# A minibinder against an ACT domain-containing protein

An arginine stands out on the surface considered here, its long, charged side chain set in a loop between a leucine and a proline. It belongs to the target, an ACT domain-containing protein from Alphaproteobacteria. The structures and binding outcomes below all came from computation, and none was measured.

Target sequence: MSAASENRQKPGAMFSGLSPELRPEAYVFCTTPSASPVGDRIGRAIAIFREDEGLTLVLRVEDAVEYGFDTSLPMARIVLNVFSALNGVGLTAAVAAALAEANIPCNVIAAYHHDHLFVPAHLGPQALALLVALQQQAEGEG

Starting binder, 72 residues: DEEEEEEESRAAVAALYAAQGVRIRSLEVEREDDGRLLNVVDFELDDSRFRMSLFLKDDGSAVPVDVEVERN

This is the structural model for those sequences.
Amino acid sequence: MSAASENRQKPGAMFSGLSPELRPEAYVFCTTPSASPVGDRIGRAIAIFREDEGLTLVLRVEDAVEYGFDTSLPMARIVLNVFSALNGVGLTAAVAAALAEANIPCNVIAAYHHDHLFVPAHLGPQALALLVALQQQAEGEG
Amino acid sequence: DEEEEEEESRAAVAALYAAQGVRIRSLEVEREDDGRLLNVVDFELDDSRFRMSLFLKDDGSAVPVDVEVERN
């Protein structure tokens, strides 16, 4: 077995290098019919997903208010700035499980460069603290 | 000036933590040797006390560098 194939991770080891970052904005997950005129709204959305029921748009709360969307469930966004070599198959599941164990609901958008976590806005600081603690533990137990 | 920059940093961090269920106990701002402002936030949530050290990026993102947790 070569040194390159020794990247076997213990349960907590995948949190090493996680590097979570809390965005200052609040977001909402919105829906609109596919036939709606969404032009400018597409340019403002940070994520778009086409469903059979319509378009899902992830918008900053202020944009969602301007466009008349429901803003009753604001979410904070945490970006995971991991090194690409450490962003393995199990990382998203491990993060979601850790947040769930702390009773923090989480939506994950696994984008091309990074995973983005969306948690209820009032739990953003707690979620950030949890992820940092997990990273510190993984890096200190090395 | 430096005093205004520190107050803007403090206000921005306070706004990030102004969510329901989070109570800020203290918020200190210290300037590091490289000119960045280190924010040390002491807060409570769900019977736990947290002390988090973080930097703010120009876009307002919080980048933590340390956290301590004390249980009651």
């Amino acid at each position: 077995m070569s040194a390159a194939s020794e990247n076997r991770q213990k349960p907590g080891a995948m949190f090493s290098g996680l590097s979570p970052e809390l965005r200052p904005e609040a977001y909402v997950f919105c829906t609109t019919p596919s036939a709606s005129p969404v032009g400018d709204r597409i340019g403002r959305a940070i994520a778009i997903f086409r469903e059979d029921e319509g378009l899902t748009l992830v918008l900053r709360v202020e944009d969602a208010v301007e466009y008349g969307f429901d803003t009753s469930l604001p979410m904070a966004r945490i970006v995971l700035n991991v090194f690409s070599a450490l962003n393995g198959v199990g990382l998203t599941a491990a993060v979601a499980a850790a947040l769930a164990e702390a009773n923090i609901p989480c939506n994950v958008i696994a984008a091309y460069h990074h995973d983005h976590l969306f948690v209820p806005a009032h739990l953003g600081p707690q979620a950030l603290a949890l992820l940092v603690a997990l990273q510190q533990q993984a890096e200190g137990e090395g | 000036d430096e005093e205004e920059e520190e107050e803007e940093s403090r206000a921005a961090v306070a706004a990030l933590y102004a969510a329901q269920g989070v109570r800020i106990r203290s918020l200190e701002v210290e300037r590091e040797d490289d000119g960045r402002l280190l924010n040390v936030v002491d807060f409570e949530l769900d019977d736990s006390r947290f002390r988090m050290s973080l930097f703010l990026k120009d876009d307002g993102s919080a980048v933590p560098v340390d956290v301590e947790v004390e249980r009651n």

Each step changed the parent sequence, meaning the best binder so far, and was compared with it. The starting binder had no reliably modelled position on the target.

## The binder's helix and sheet

The first step changed tyrosine 17 to leucine in the helix, and serine 61 to tryptophan and valine 67 to phenylalanine in the fourth strand. None had defined contacts. The modelled interface deteriorated, and with the binder still unplaced, no structural reason could be given.

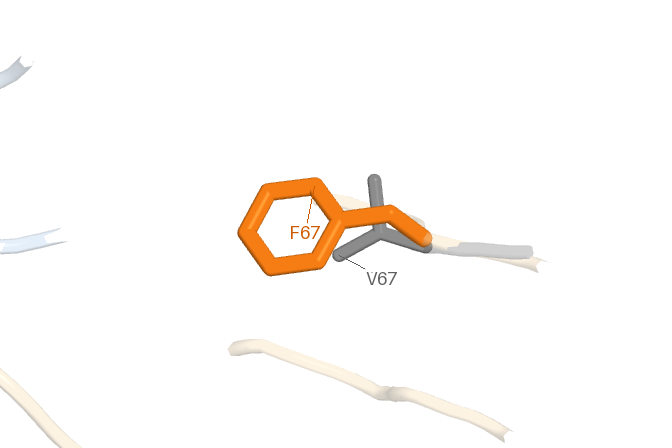
Valine 67 to phenylalanine, with the old binder laid onto the new pose and no target residue near enough to draw; close-ups show old side chains gray, new ones orange and target residues blue. These views use one predicted model apiece and draw its polar contacts as dashes; the text counts only contacts that most of the models share.

Next came leucine 16 to lysine in the helix, aspartate 59 to serine in a loop, and serine 61 to asparagine, again without known partners. The modelled interface deteriorated, and no dependable pose emerged to explain why.

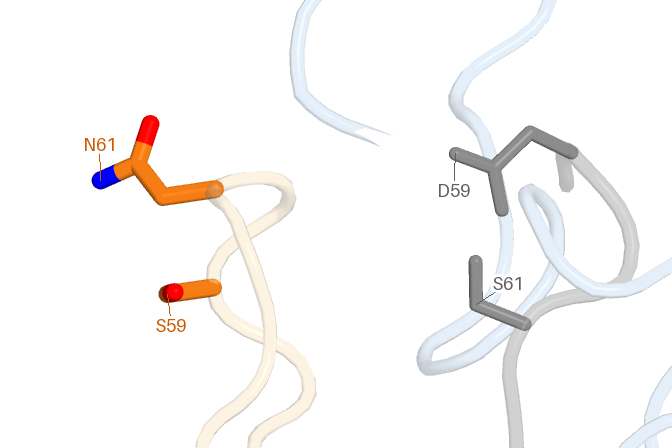
Serine 61 to asparagine and aspartate 59 to serine, with the old binder laid onto the new pose and no target residue within range.

Lysine 57 to tyrosine and valine 63 to glutamate altered two strand positions with no established contacts. The result was a deterioration of the modelled interface. The binder had become more negative, but its placement was too uncertain to implicate charge.

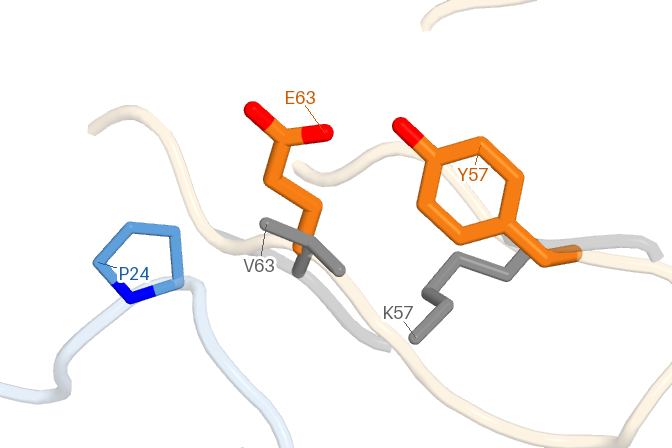
Lysine 57 to tyrosine and valine 63 to glutamate near target Pro24, with the old binder laid onto the new pose.

The fourth step combined aspartate 46 to asparagine in a loop with alanine 62 to lysine and valine 67 to serine in the fourth strand, all lacking assigned partners. The modelled interface deteriorated here too, leaving no trustworthy contacts to interpret.

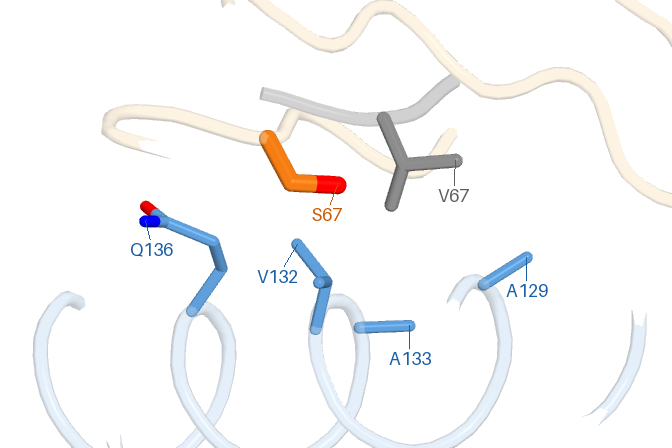
Valine 67 to serine, with target Ala129, Val132, Ala133 and Gln136.

Phenylalanine 43 to tyrosine, phenylalanine 50 to methionine and lysine 57 to leucine changed the middle strands, whose contacts were likewise unknown. The modelled interface was essentially unchanged. The binder remained unplaced, and the starting design stayed the parent sequence.

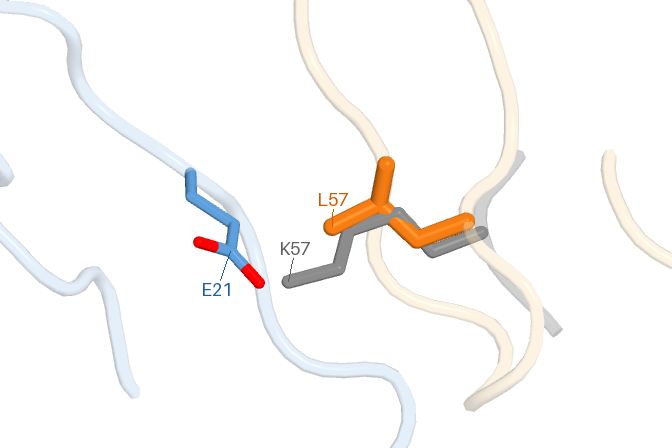
Lysine 57 to leucine, with target Glu21.

## The helix end and the fourth strand

The sixth step paired glutamine 20 to histidine, at the end of the helix, with serine 61 to tryptophan. Neither old residue had a defined partner. The modelled interface improved greatly, and both changes entered the parent sequence.

The binder now had a credible pose. Its His20 nestled among target Pro24, Ala76, Ala121 and Pro125 and made a backbone hydrogen bond with target His122. Its Trp61 lay against target Glu21, Leu22, Arg23, Arg77 and Val79. A compact ring plausibly suited the proline and alanine surface, and an indole the long arginine side chains. Tryptophan had not rescued the first step, however, so it was no guarantee by itself.

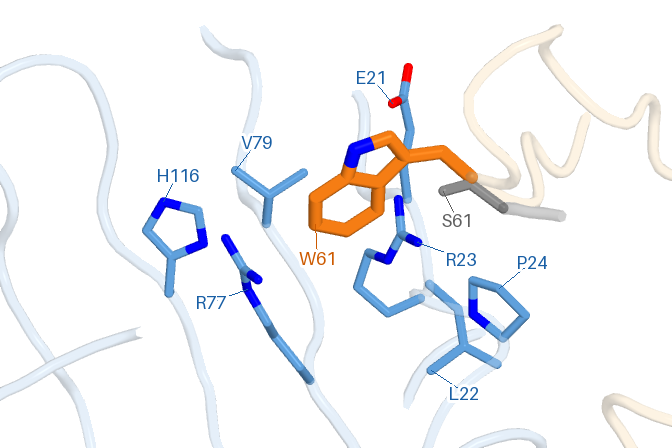
Serine 61 to tryptophan, with target Glu21, Leu22, Arg23, Arg77 and Val79.

Tryptophan 61 to serine then removed that indole from the Arg23 patch, while valine 69 to isoleucine altered a strand residue without a steady partner. The modelled interface held about level, and neither change was kept. Binder Ser61 hydrogen-bonded to target Glu21 and Arg23, and Ile69 grazed target Ala129 and Ala133. Binder Asp59 traded its backbone hydrogen bond to target Arg23 for a salt bridge, though it also neared the like-charged Glu21. Polar contacts may have compensated for the lost packing.

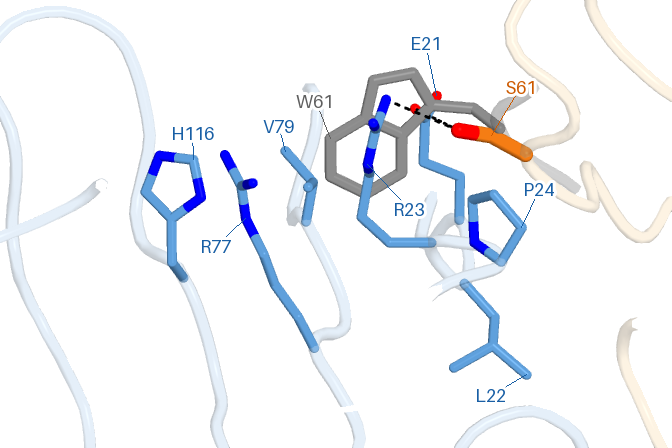
Tryptophan 61 to serine, with target Glu21, Leu22, Arg23, Arg77 and Val79.

## The binder's loops and their neighbors

Valine 22 to glutamate changed a loop residue resting on target His122 and Pro125; aspartate 46 to glutamine changed one with no lasting contact. The modelled interface deteriorated sharply, and the pose became uncertain. A charge against the proline ring was the likelier cause, though it was not tested alone.

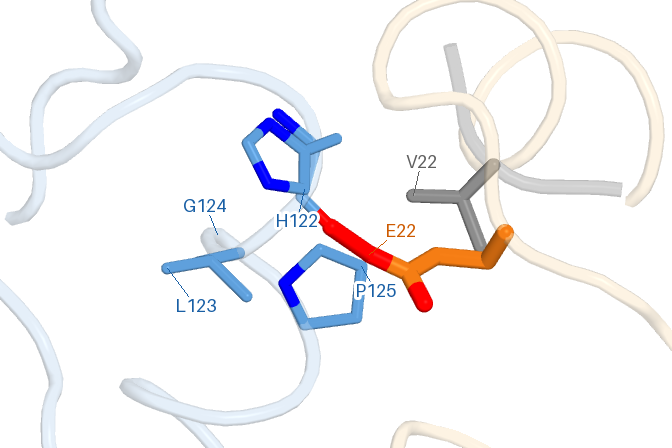
Valine 22 to glutamate, with target His122, Leu123, Gly124 and Pro125.

The ninth step joined tyrosine 17 to isoleucine with alanine 62 to aspartate. The tyrosine had leaned on target Pro125, and the alanine had shared a backbone hydrogen bond with target Leu22. A large deterioration of the modelled interface followed, with no reliable pose. Losing the aromatic ring could have mattered, as could placing aspartate, a poor strand former, near target Glu21.

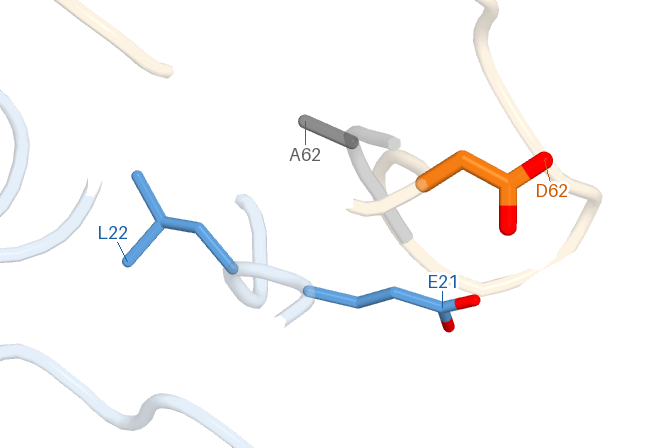
Alanine 62 to aspartate beside target Glu21 and Leu22, with the variant laid onto the earlier pose.

Glycine 21 to arginine and valine 22 to arginine came with lysine 57 to asparagine. The glycine had brushed target His122, the valine had covered His122 and Pro125, and the lysine had formed a salt bridge with target Glu21. The modelled interface deteriorated severely, and the binder lost its defined position. Either charge at binder position 22 had now accompanied a loss, suggesting a nonpolar preference, although the missing glycine or salt bridge could also have been responsible.

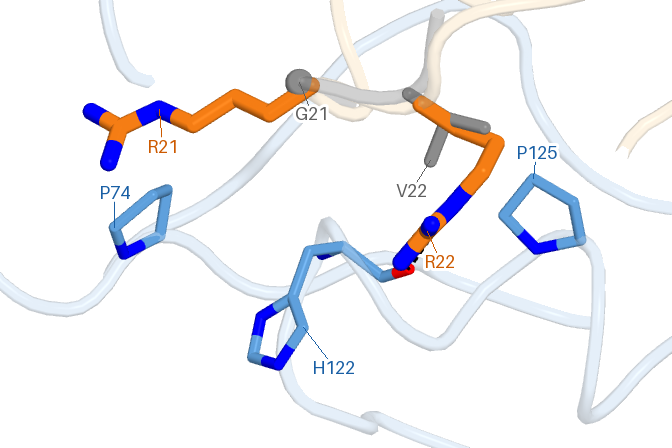
Glycine 21 to arginine and valine 22 to arginine, with target Pro74, His122 and Pro125.

Alanine 19 to lysine, histidine 20 to phenylalanine and valine 65 to alanine followed. The alanine had lightly touched target Pro24 and Ala26, the histidine had sat between Pro24 and Pro125, and the valine had skimmed Gln136. The modelled interface deteriorated greatly. Yet binder Lys19 gained a salt bridge with target Glu62, and Ala65 still skimmed Gln136. Binder Phe20 kept the backbone hydrogen bond, exchanging target Pro24 for Leu22, Glu25 and Ala26. These contacts did not readily explain the loss.

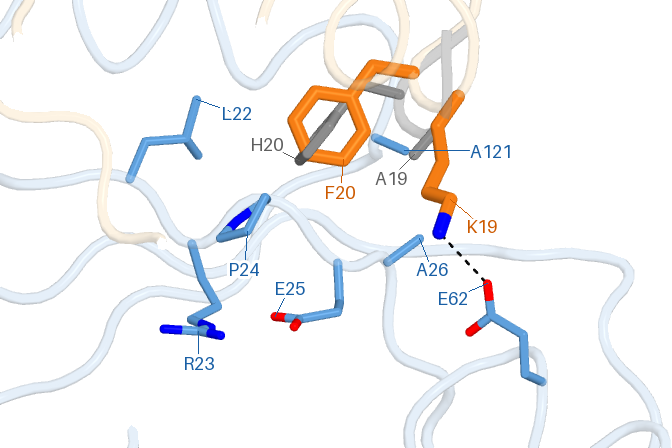
Histidine 20 to phenylalanine and alanine 19 to lysine, with target Leu22, Pro24, Glu25, Ala26, Glu62 and Ala121.

## The binder's sheet

Valine 63 to asparagine and valine 65 to serine changed fourth-strand residues that lay against target Glu21 and just reached Gln136, respectively. The modelled interface deteriorated markedly, and no dependable pose survived. Valine favors strand geometry, so replacing both may have loosened the strand that bonded to the target's backbone.

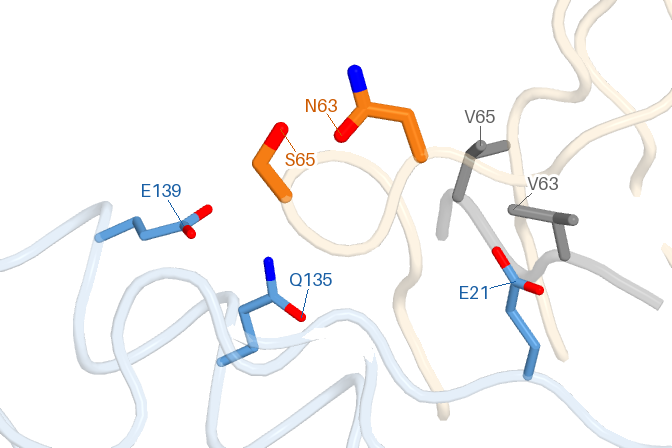
Valine 63 to asparagine and valine 65 to serine, with target Glu21, Gln135 and Glu139, the variant laid onto the earlier pose.

The thirteenth step made three changes facing a target helix: leucine 45 to valine, methionine 52 to leucine and valine 67 to alanine. The old residues had touched, in turn, Gln126; Leu128 and Ala129; and Ala129, Val132 and Ala133. The modelled interface improved, and all three joined the parent sequence.

Binder Val45 and Leu52 kept their predecessors' partners, while Ala67 retained only target Ala129. Binder Phe43 gained target Gln126, and Phe50 lost Ala129. Smaller or less flexible nonpolar side chains perhaps let the sheet settle better against the helix, but no single change could be credited.

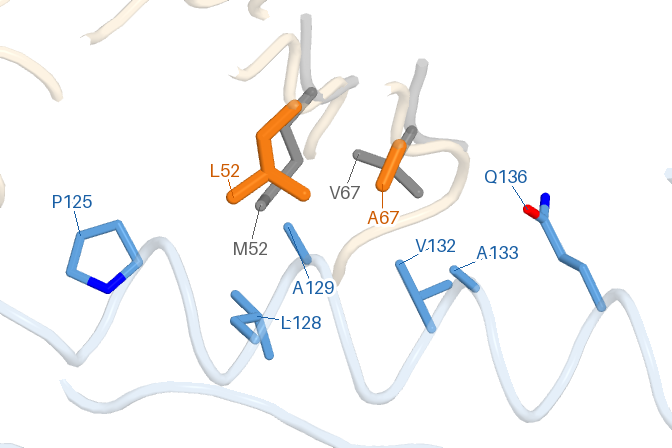
Methionine 52 to leucine and valine 67 to alanine, with target Leu128, Ala129, Val132 and Ala133.

## The residues facing the target's Arg23 loop

Histidine 20 to phenylalanine was next paired with aspartate 59 to tryptophan. The histidine had occupied the patch around target Pro24 and Ala121, and the aspartate had a backbone hydrogen bond with target Arg23. The modelled interface deteriorated steeply, leaving the binder's position uncertain. Both variants containing Phe20 had fared badly, hinting that histidine's smaller, polar ring fitted better, though bulk at position 59 might also have interfered.

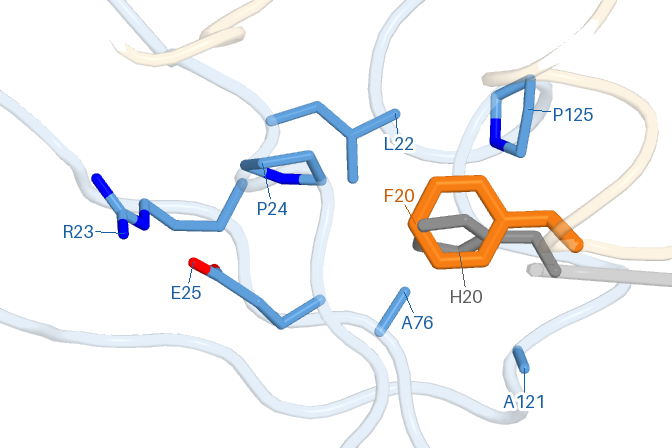
Histidine 20 to phenylalanine, with target Leu22, Pro24, Ala76, Ala121 and Pro125.

Glycine 60 to valine and valine 63 to lysine altered the fourth strand. The glycine had grazed target Leu22, Arg23 and Pro24, and the valine had rested on Glu21. There was a large deterioration in the modelled interface. Binder Lys63 touched target Glu21 without forming a salt bridge, and Val60 no longer reached Arg23. Binder Asp59 lost its hydrogen bond to target Arg23, His20 lost Pro125, and Trp61 lost Arg77, despite new packing elsewhere. A branched side chain replacing glycine may have shifted this close-fitting region.

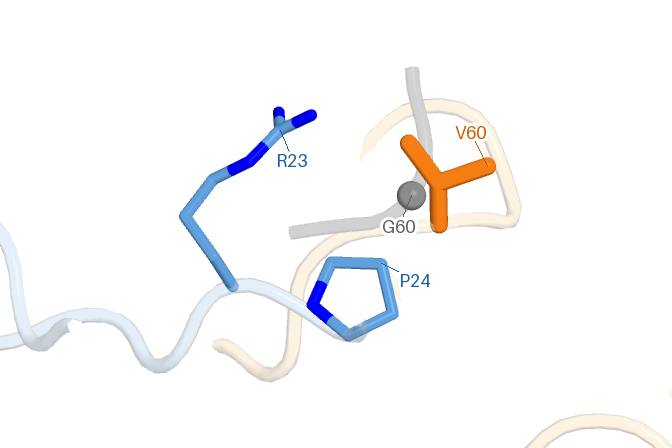
Glycine 60 to valine, with target Arg23 and Pro24.

Histidine 20 to glutamine and tryptophan 61 to serine removed the rings from the target's Pro24 and Arg23 patches, while glutamate 32 to glutamine changed a first-strand residue with no steady partner. The modelled interface deteriorated greatly. Binder Gln20 only brushed target His122, Ser61 hydrogen-bonded to Glu21, and Gln32 made no lasting contact. Binder Val22 lost target Pro125, and Val65 lost a backbone hydrogen bond to Gln136. Since serine 61 had been tolerated alongside His20, losing the histidine was the likeliest cause.

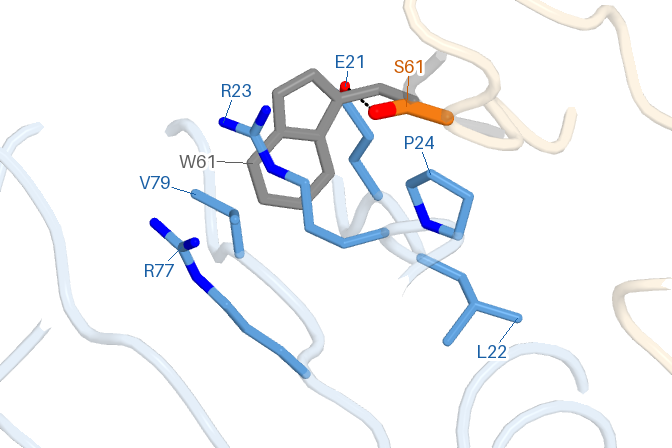
Tryptophan 61 to serine, with target Glu21, Leu22, Arg23, Arg77 and Val79.

## The whole interface

The best design came from the thirteenth step and carried His20, Val45, Leu52, Trp61 and Ala67. Its modelled interface was confidently placed and greatly improved over the start.

Final binder: DEEEEEEESRAAVAALYAAHGVRIRSLEVEREDDGRLLNVVDFEVDDSRFRLSLFLKDDGWAVPVDAEVERN

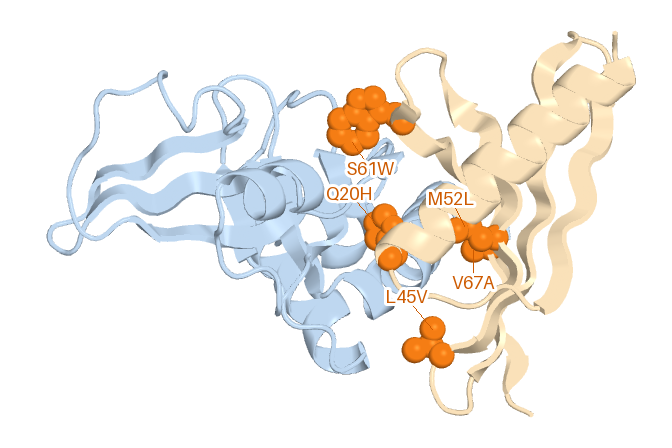
The final complex, with the target pale blue, the binder pale orange and side chains differing from the start as orange spheres.

The predictions favored histidine at binder position 20, between target Pro24 and Pro125, with Tyr17 and a nonpolar Val22 also covering Pro125. Along the target's Glu21 to Arg23 stretch, they favored Lys57 for a salt bridge, Asp59 and Ala62 for backbone hydrogen bonds, glycine at 60, and strand-forming valines at 63 and 65. Position 61 accommodated tryptophan or a hydrogen-bonding serine. Against the target helix from Gln126 to Ala129, they favored compact nonpolar residues at binder positions 45, 52 and 67, flanked by Phe43 and Phe50.

With the caution that changes always came in groups, the predictions disfavored phenylalanine or glutamine at binder position 20, charges at 22 or 62, added bulk at 59 or 60, and polar replacements for the valines at 63 and 65.